# Fitting a nanobody to the heme-degrading monooxygenase HmoB

The chemical problem at this site on HmoB is that greasy and polar groups lie side by side. The target's helices and strands present Phe62, Val66, Phe71 and Leu92 among residues such as Asn6, Arg25 and Ser90. A binder has to cover hydrophobic surface while finding partners for any polar groups it takes out of water.

The HmoB sequence is: MFVTMNRIPVNPEYAALFEQNFRERARLVDRMPGFIRNLVLRPQKPDQPYVVMTFWESEQHFKNWVESPEFKQGHARSGTLPREVFTGHSSLETFEVFTDSAALEATTS

The starting nanobody is: QLQLVESGGGLVQAGGSMRLSCAASRNLDAYVTGWHRQAPGKQRELVAKILLDVLSYADSVKGRFTISRDNTKNTVYLQMNSLKVEDTAVYYCAADEFDVTRGYWGQGTQVTVSS

Structure prediction before any mutation:
Amino acid sequence: MFVTMNRIPVNPEYAALFEQNFRERARLVDRMPGFIRNLVLRPQKPDQPYVVMTFWESEQHFKNWVESPEFKQGHARSGTLPREVFTGHSSLETFEVFTDSAALEATTS
Amino acid sequence: QLQLVESGGGLVQAGGSMRLSCAASRNLDAYVTGWHRQAPGKQRELVAKILLDVLSYADSVKGRFTISRDNTKNTVYLQMNSLKVEDTAVYYCAADEFDVTRGYWGQGTQVTVSS
């Protein structure tokens, strides 16, 4: 299982506009082969970023999405937000899942 | 603001090699970064792009061009081998944020391939 995390610093005064844009974008990725789940996390403190978490069956499935028309279309919608919405630059990280409590439950039966 | 500065273009004979550099003013981890080119009288076209370790190439350059990144220098490279006259164009570095559309372009660097 492959996971991406993107930390997006958003001006709290524009949170509603940002959230509306992301509801539309997330719906495009959920049709991709190997997509498992997408979570968009709202910060609990105003100085914390939003976090976009996407779960994939494999890194190759993520790569296929980045190369897809669906990815390009989703980015076009995101590009309508004013620069004032963002307080800084995003930080994107990727991870391979090394342990999964649900999978450990399945193997201990 | 993200700033992008291209270097490495020039004149090269067909069959030769050339390496383009795109120096960024900050880390590119959250950016889909790549190279586009525009030949005279043609539309700008994607050549190659990189997001983290995910690489993509136009069919016309596969096997000849390699995109790479040096995170310690915030720099993206395009290694161009087996150059053809039809590769002649202005090459632009571009970077787009992964989850939001904020895009940046460099000024371009001329690549001229002579027969």

Numbering runs sequentially along each chain and follows no antibody scheme. Every structure and outcome here is computed, with no experimental confirmation.

1. The D99K mutant is predicted to associate with HmoB less readily than the starting design, which stays. In CDR3, binder Asp99 hydrogen-bonds to target Asn6, forms a salt bridge with Arg25 and rests against Phe22 and Val52. Lysine is longer and oppositely charged, probably a poor match, though the mutant has no reliable pose to inspect.

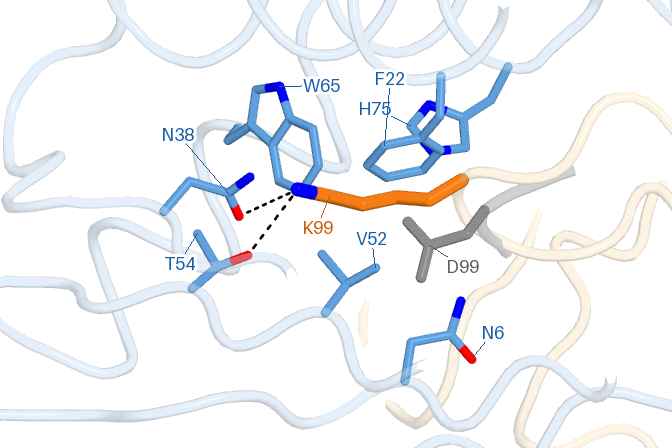
D99K with target Asn6, Phe22 and Val52, showing the old side chain in gray, the new in orange and target residues in blue. Dashes in these pictures mark polar contacts in a single prediction; the text follows the consensus of the predictions, so the two can differ.

2. Introduce D29V + L55N and you get a decline in predicted binding. Binder Asp29 in CDR1 only grazes target Leu92, as Leu55 in CDR2 does target Glu67. The mutant cannot be placed confidently, and such marginal contacts do not explain the loss.

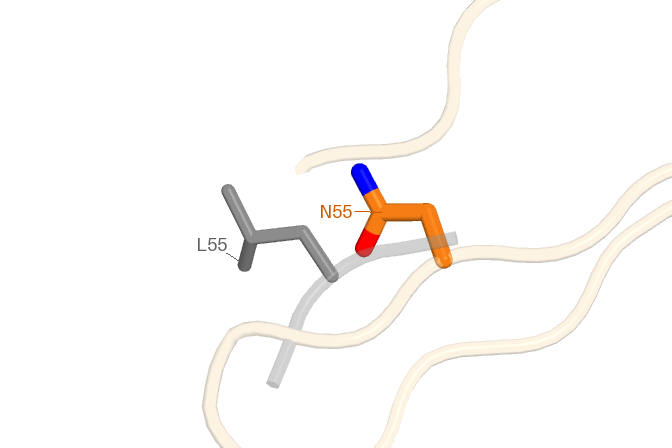
L55N, with no target residue near enough to draw.

3. E97L + D99Y seems unfavorable to modelled binding. Both CDR3 acids have polar partners: binder Glu97 hydrogen-bonds to target Ser90, and Asp99 to target Asn6. Leucine cannot make such a side-chain bond and tyrosine may be too bulky, but the pose is uncertain and their effects cannot be separated.

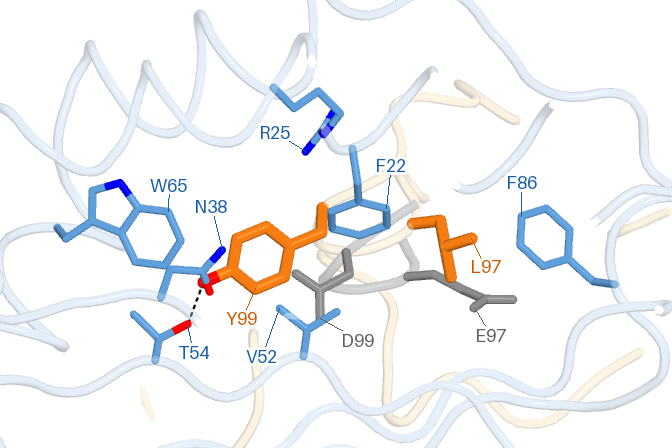
E97L + D99Y with target Phe22, Arg25, Val52 and Trp65.

4. The S56I + Y104V mutant is expected to associate about as readily as the start, which remains the best design so far. In CDR2, Ile56 keeps serine's contact with target Glu67 and adds Val66, while in CDR3, Val104 loses tyrosine's glancing touch on target Arg83. These changes may be minor, or may cancel.

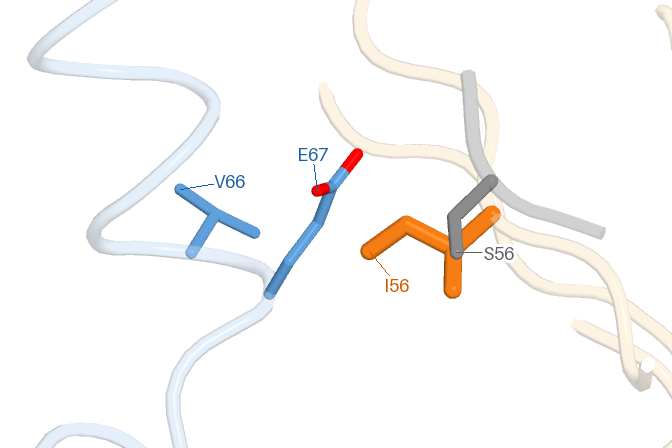
S56I with target Val66 and Glu67.

5. Introduce D29N and predicted binding improves, so the mutation is carried forward. Where aspartate only brushes target Leu92, binder Asn29 lies against it and hydrogen-bonds to its backbone. An amide can donate a hydrogen bond and is cheaper to bury than a carboxylate, which plausibly suits this strand. Elsewhere, binder Leu52 gains target Phe62, while binder Arg26 loses its bond to target His89.

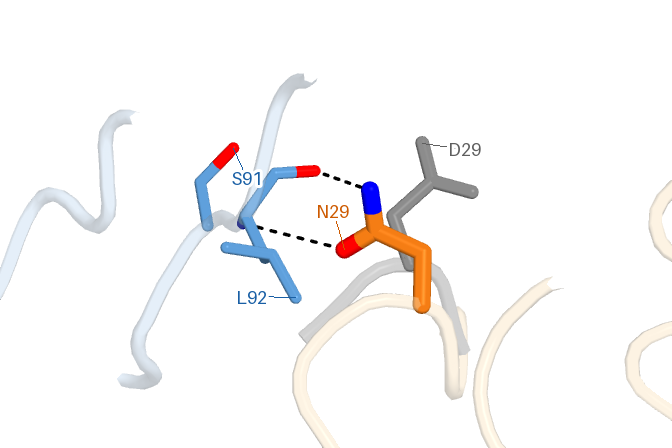
D29N with target Ser91 and Leu92.

6. Placed in the best design so far, D53W appears favorable to computed binding and is kept. In CDR2, Asp53 has no lasting contact, whereas Trp53 spreads over target Phe2, Glu59, Phe62 and Thr94. The broad indole probably helps by covering this partly aromatic patch between strands and helix. Binder Arg26 also recovers its bond to target His89.

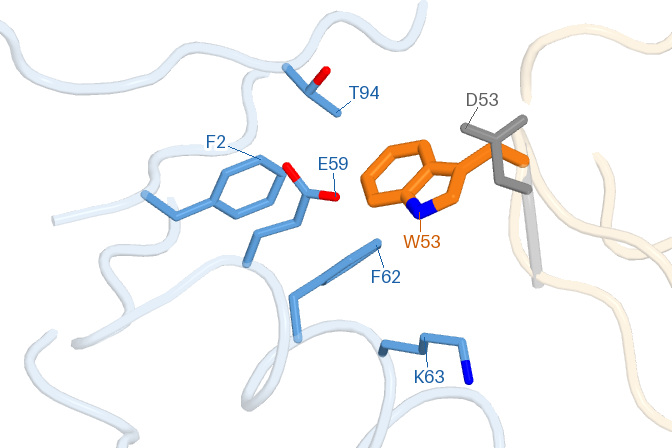
D53W with target Phe2, Glu59, Phe62 and Thr94.

7. The D99G mutant is predicted to associate less readily than the best design so far. Binder Gly99 makes backbone hydrogen bonds to target Arg25 and His75, but gives up aspartate's bond to Asn6 and its packing against Phe22 and Val52. Backbone contacts apparently cannot stand in for that side chain.

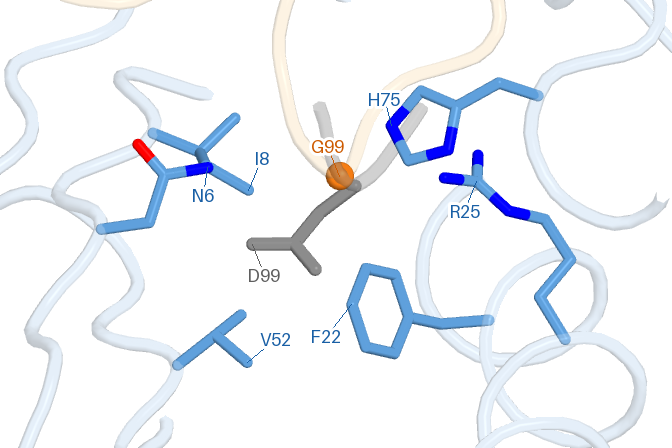
D99G with target Asn6, Phe22, Arg25 and His75.

8. Introduce A30W + W53M and you get a steep decline in predicted binding, with no dependable pose. In CDR1, Ala30 sits against target Ser90, where tryptophan may not fit, and methionine replaces the binder ring covering target Phe2 and Phe62. Either change could be responsible.

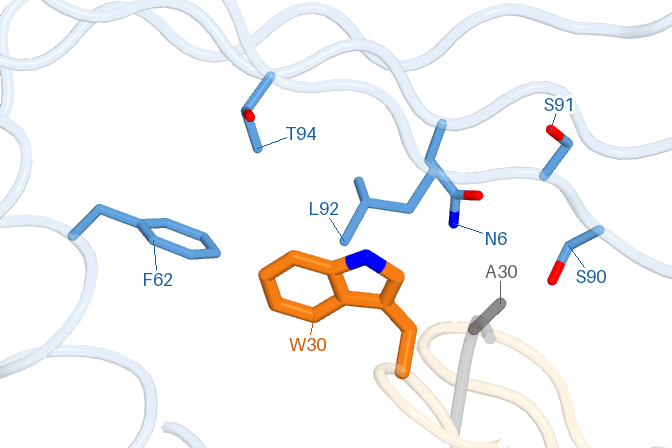
A30W with target Ser90, Ser91 and Leu92.

9. D96E + D99N seems inconsequential for modelled binding and is not kept. In CDR3, Glu96 still touches target His75 but loses aspartate's hydrogen bond to it. Binder Asn99 preserves the bond to target Asn6 and the contact with Val52. Allowing for the second mutation, this suggests that size and hydrogen bonding matter more than charge at position 99.

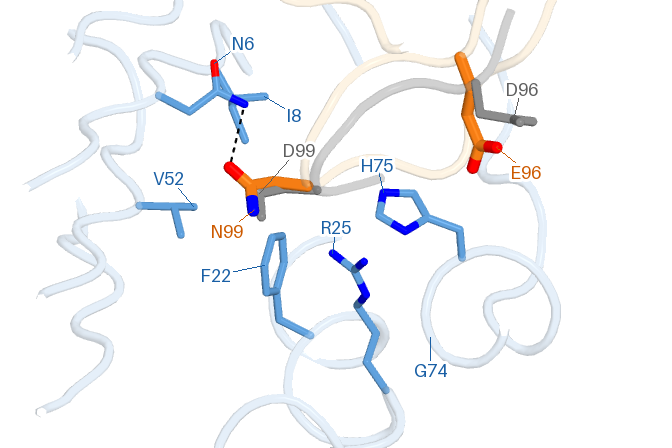
D96E + D99N with target Asn6, Arg25, Val52 and His75.

10. The F98V mutant is computed to associate about as readily as the best design so far, which stands. In CDR3, Phe98 leans on target Phe71 and Leu92, while valine only skims Asn6 and Leu92. New contacts elsewhere, including a bond from binder Lys49 to the target Ser68 backbone, may offset the missing ring.

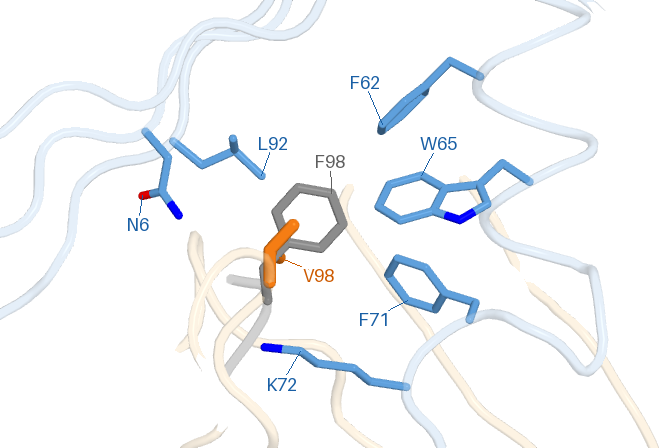
F98V with target Asn6, Phe71 and Leu92.

11. Introduce F98V + T101G and you get an improvement in predicted binding, so both are kept. Binder Val98 trades the ring's packing for a backbone hydrogen bond to target Asn6. Binder Gly101 loses threonine's backbone bond to target Thr80 and scarcely reaches His75. Since F98V alone is neutral, glycine appears to make the difference in this pairing, perhaps by letting CDR3 settle differently.

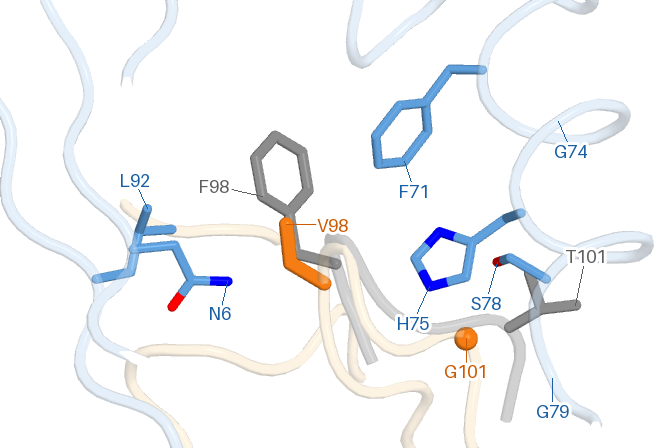
F98V + T101G with target Asn6, His75, Gly79 and Leu92.

12. In the best design so far, D99M looks strongly unfavorable to computed binding. Binder Met99 reaches target Phe22 and Trp65, and its backbone bonds to His75, but aspartate's bonds to Asn6 and Arg25 disappear. Hydrophobic contact seems a poor exchange for that polar anchoring.

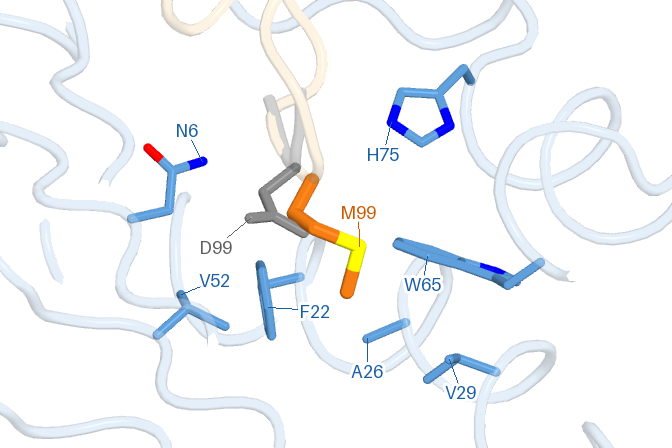
D99M with target Asn6, Phe22, Trp65 and His75.

13. The R26Y + L51G mutant is predicted to associate far less readily than the best design so far. In CDR1, Arg26 lies against target His89, and in CDR2, Leu51 covers target Val66 and Phe71. Glycine would remove that hydrophobic cover, but with two mutations and no trustworthy pose, the cause stays open.

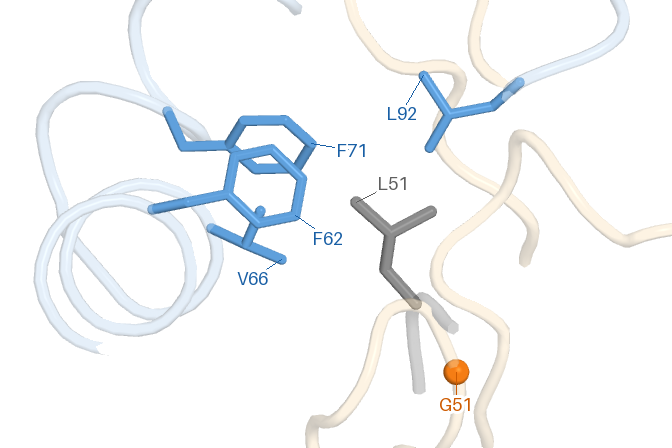
L51G with target Phe62, Val66, Phe71 and Leu92.

14. Introduce R102W and you get no real shift in predicted binding, so arginine stays. In CDR3, Arg102 rests on target Phe86, whereas tryptophan lies along Leu81, Pro82 and Arg83 and hydrogen-bonds to the Leu81 backbone. It looks like an even trade between neighboring surfaces.

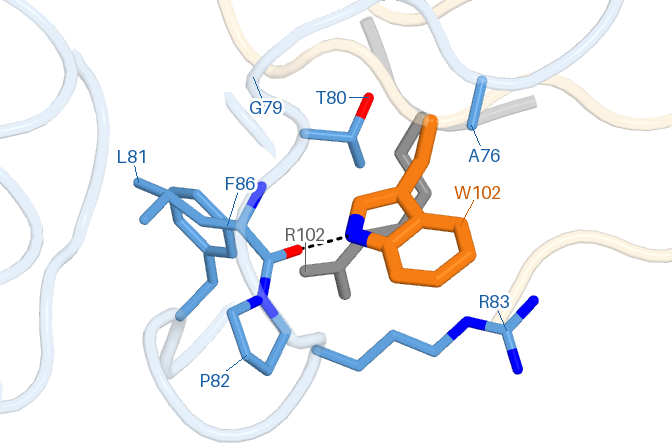
R102W with target Leu81, Pro82, Arg83 and Phe86.

15. V54W appears unfavorable to modelled binding. In CDR2, Val54 fits against the target helix at Lys63, Val66 and Glu67. Tryptophan reaches toward target Phe2, Glu59 and Phe62, the patch binder Trp53 already uses. The pose shifts, and binder Glu97 loses its bond to the target Ser90 backbone, suggesting that bulk here disturbs the wider fit.

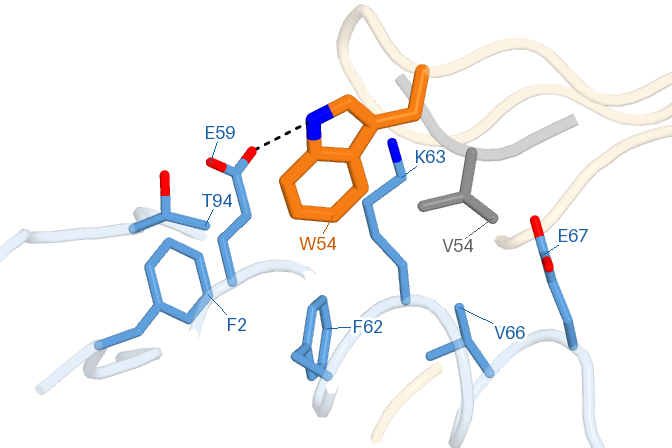
V54W with target Phe2, Glu59, Phe62 and Lys63.

16. The A30L + L52I mutant is expected to associate far less readily than the best design so far, and its placement is uncertain. Binder Ala30 nestles against target Ser90 and Ser91, and binder Leu52 against target Phe62 and Leu92. Crowding at position 30 would also fit mutant 8, but neither mutant isolates it, and isoleucine's different branching may contribute.

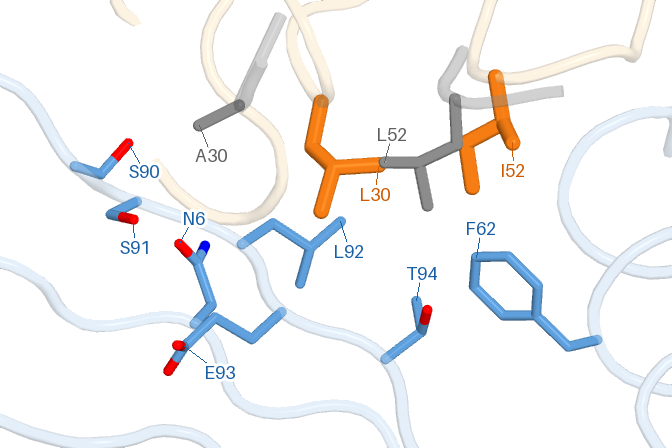
A30L + L52I with target Phe62, Ser90, Ser91 and Leu92.

17. Introduce W53A + E97L and predicted binding falls sharply. Binder Ala53 abandons tryptophan's patch around target Phe2 and Phe62. Binder Leu97 still touches target Ser90 and makes a backbone bond to His75, but loses glutamate's hydrogen bonds to Ser90. Both losses plausibly matter, in unknown shares.

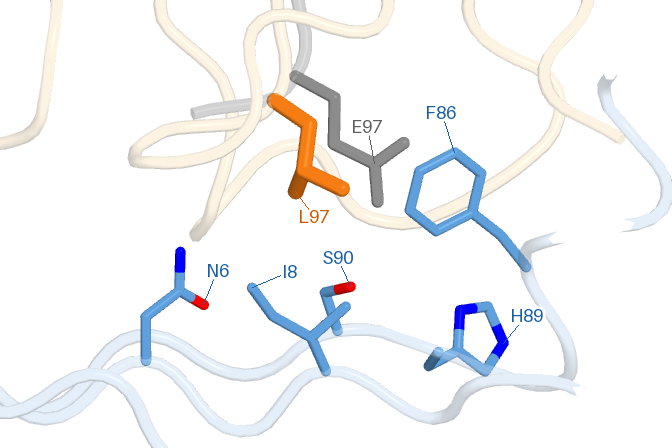
E97L with target Asn6, His89 and Ser90.

18. Placed in the best design so far, T33V + K49W seems favorable to computed binding, and both are kept. In CDR2, Lys49 only grazes target Val66 and Phe71, whereas Trp49 hydrogen-bonds to the Val66 backbone and lies against Phe71 and Lys72. Binder Gly101 also gains a backbone bond to target Gly79. Indole offers both a flat face and a donor, making it the likelier contributor, but CDR1 position 33, without steady contact before or after, could act indirectly.

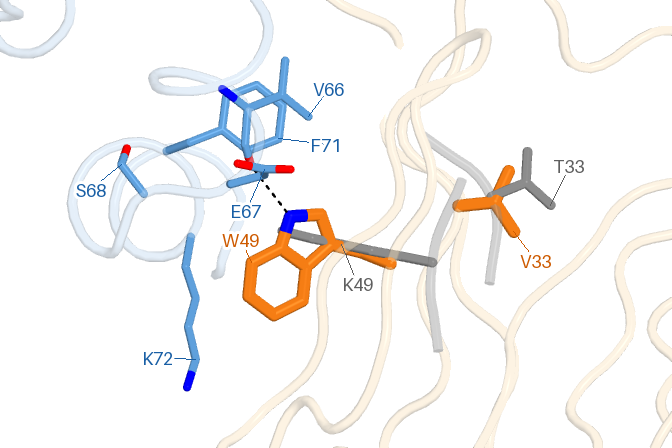
T33V + K49W with target Val66, Phe71 and Lys72.

The best design overall carries D29N + T33V + K49W + D53W + F98V + T101G. Its interface is confidently modelled, and it is predicted to bind far better than the start.

Its sequence is: QLQLVESGGGLVQAGGSMRLSCAASRNLNAYVVGWHRQAPGKQRELVAWILLWVLSYADSVKGRFTISRDNTKNTVYLQMNSLKVEDTAVYYCAADEVDVGRGYWGQGTQVTVSS

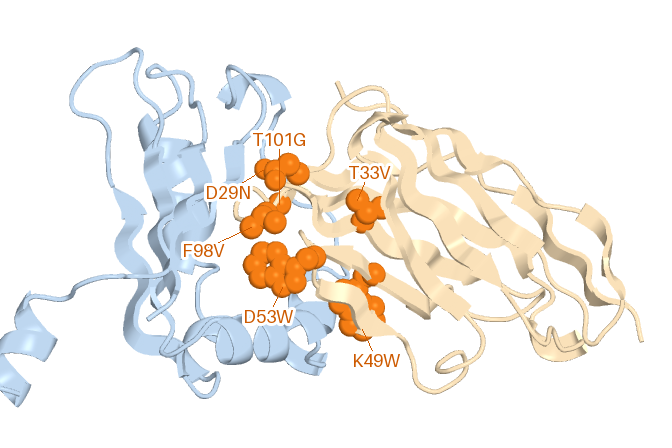
The whole final complex, with HmoB in pale blue, the nanobody in pale orange and side chains that differ from the start as orange spheres.

Against this target, the predictions favor a hydrophobic CDR2 beside a CDR3 held by hydrogen bonds. In CDR2, that means tryptophan at 53, over target Phe2 and Phe62, and probably at 49, against target Phe71, though the latter is seen only with T33V. The aliphatic binder residues Leu51, Leu52 and Val54 complete that surface.

In CDR3, they favor a short polar side chain at 99, aspartate or probably asparagine, bonded to target Asn6. Binder Glu97 seems worth retaining opposite target Ser90, and glycine at 101 is favored alongside valine at 98. In CDR1, they favor an amide at 29 for the target Leu92 backbone and, more tentatively, a small residue at 30.

They argue against lysine, methionine or glycine at 99, against tryptophan at 54 and, from paired mutations only, against enlarging 30 or trimming 51 or 53. A large ring appears to help where it covers unclaimed hydrophobic surface and leaves the existing polar contacts in place.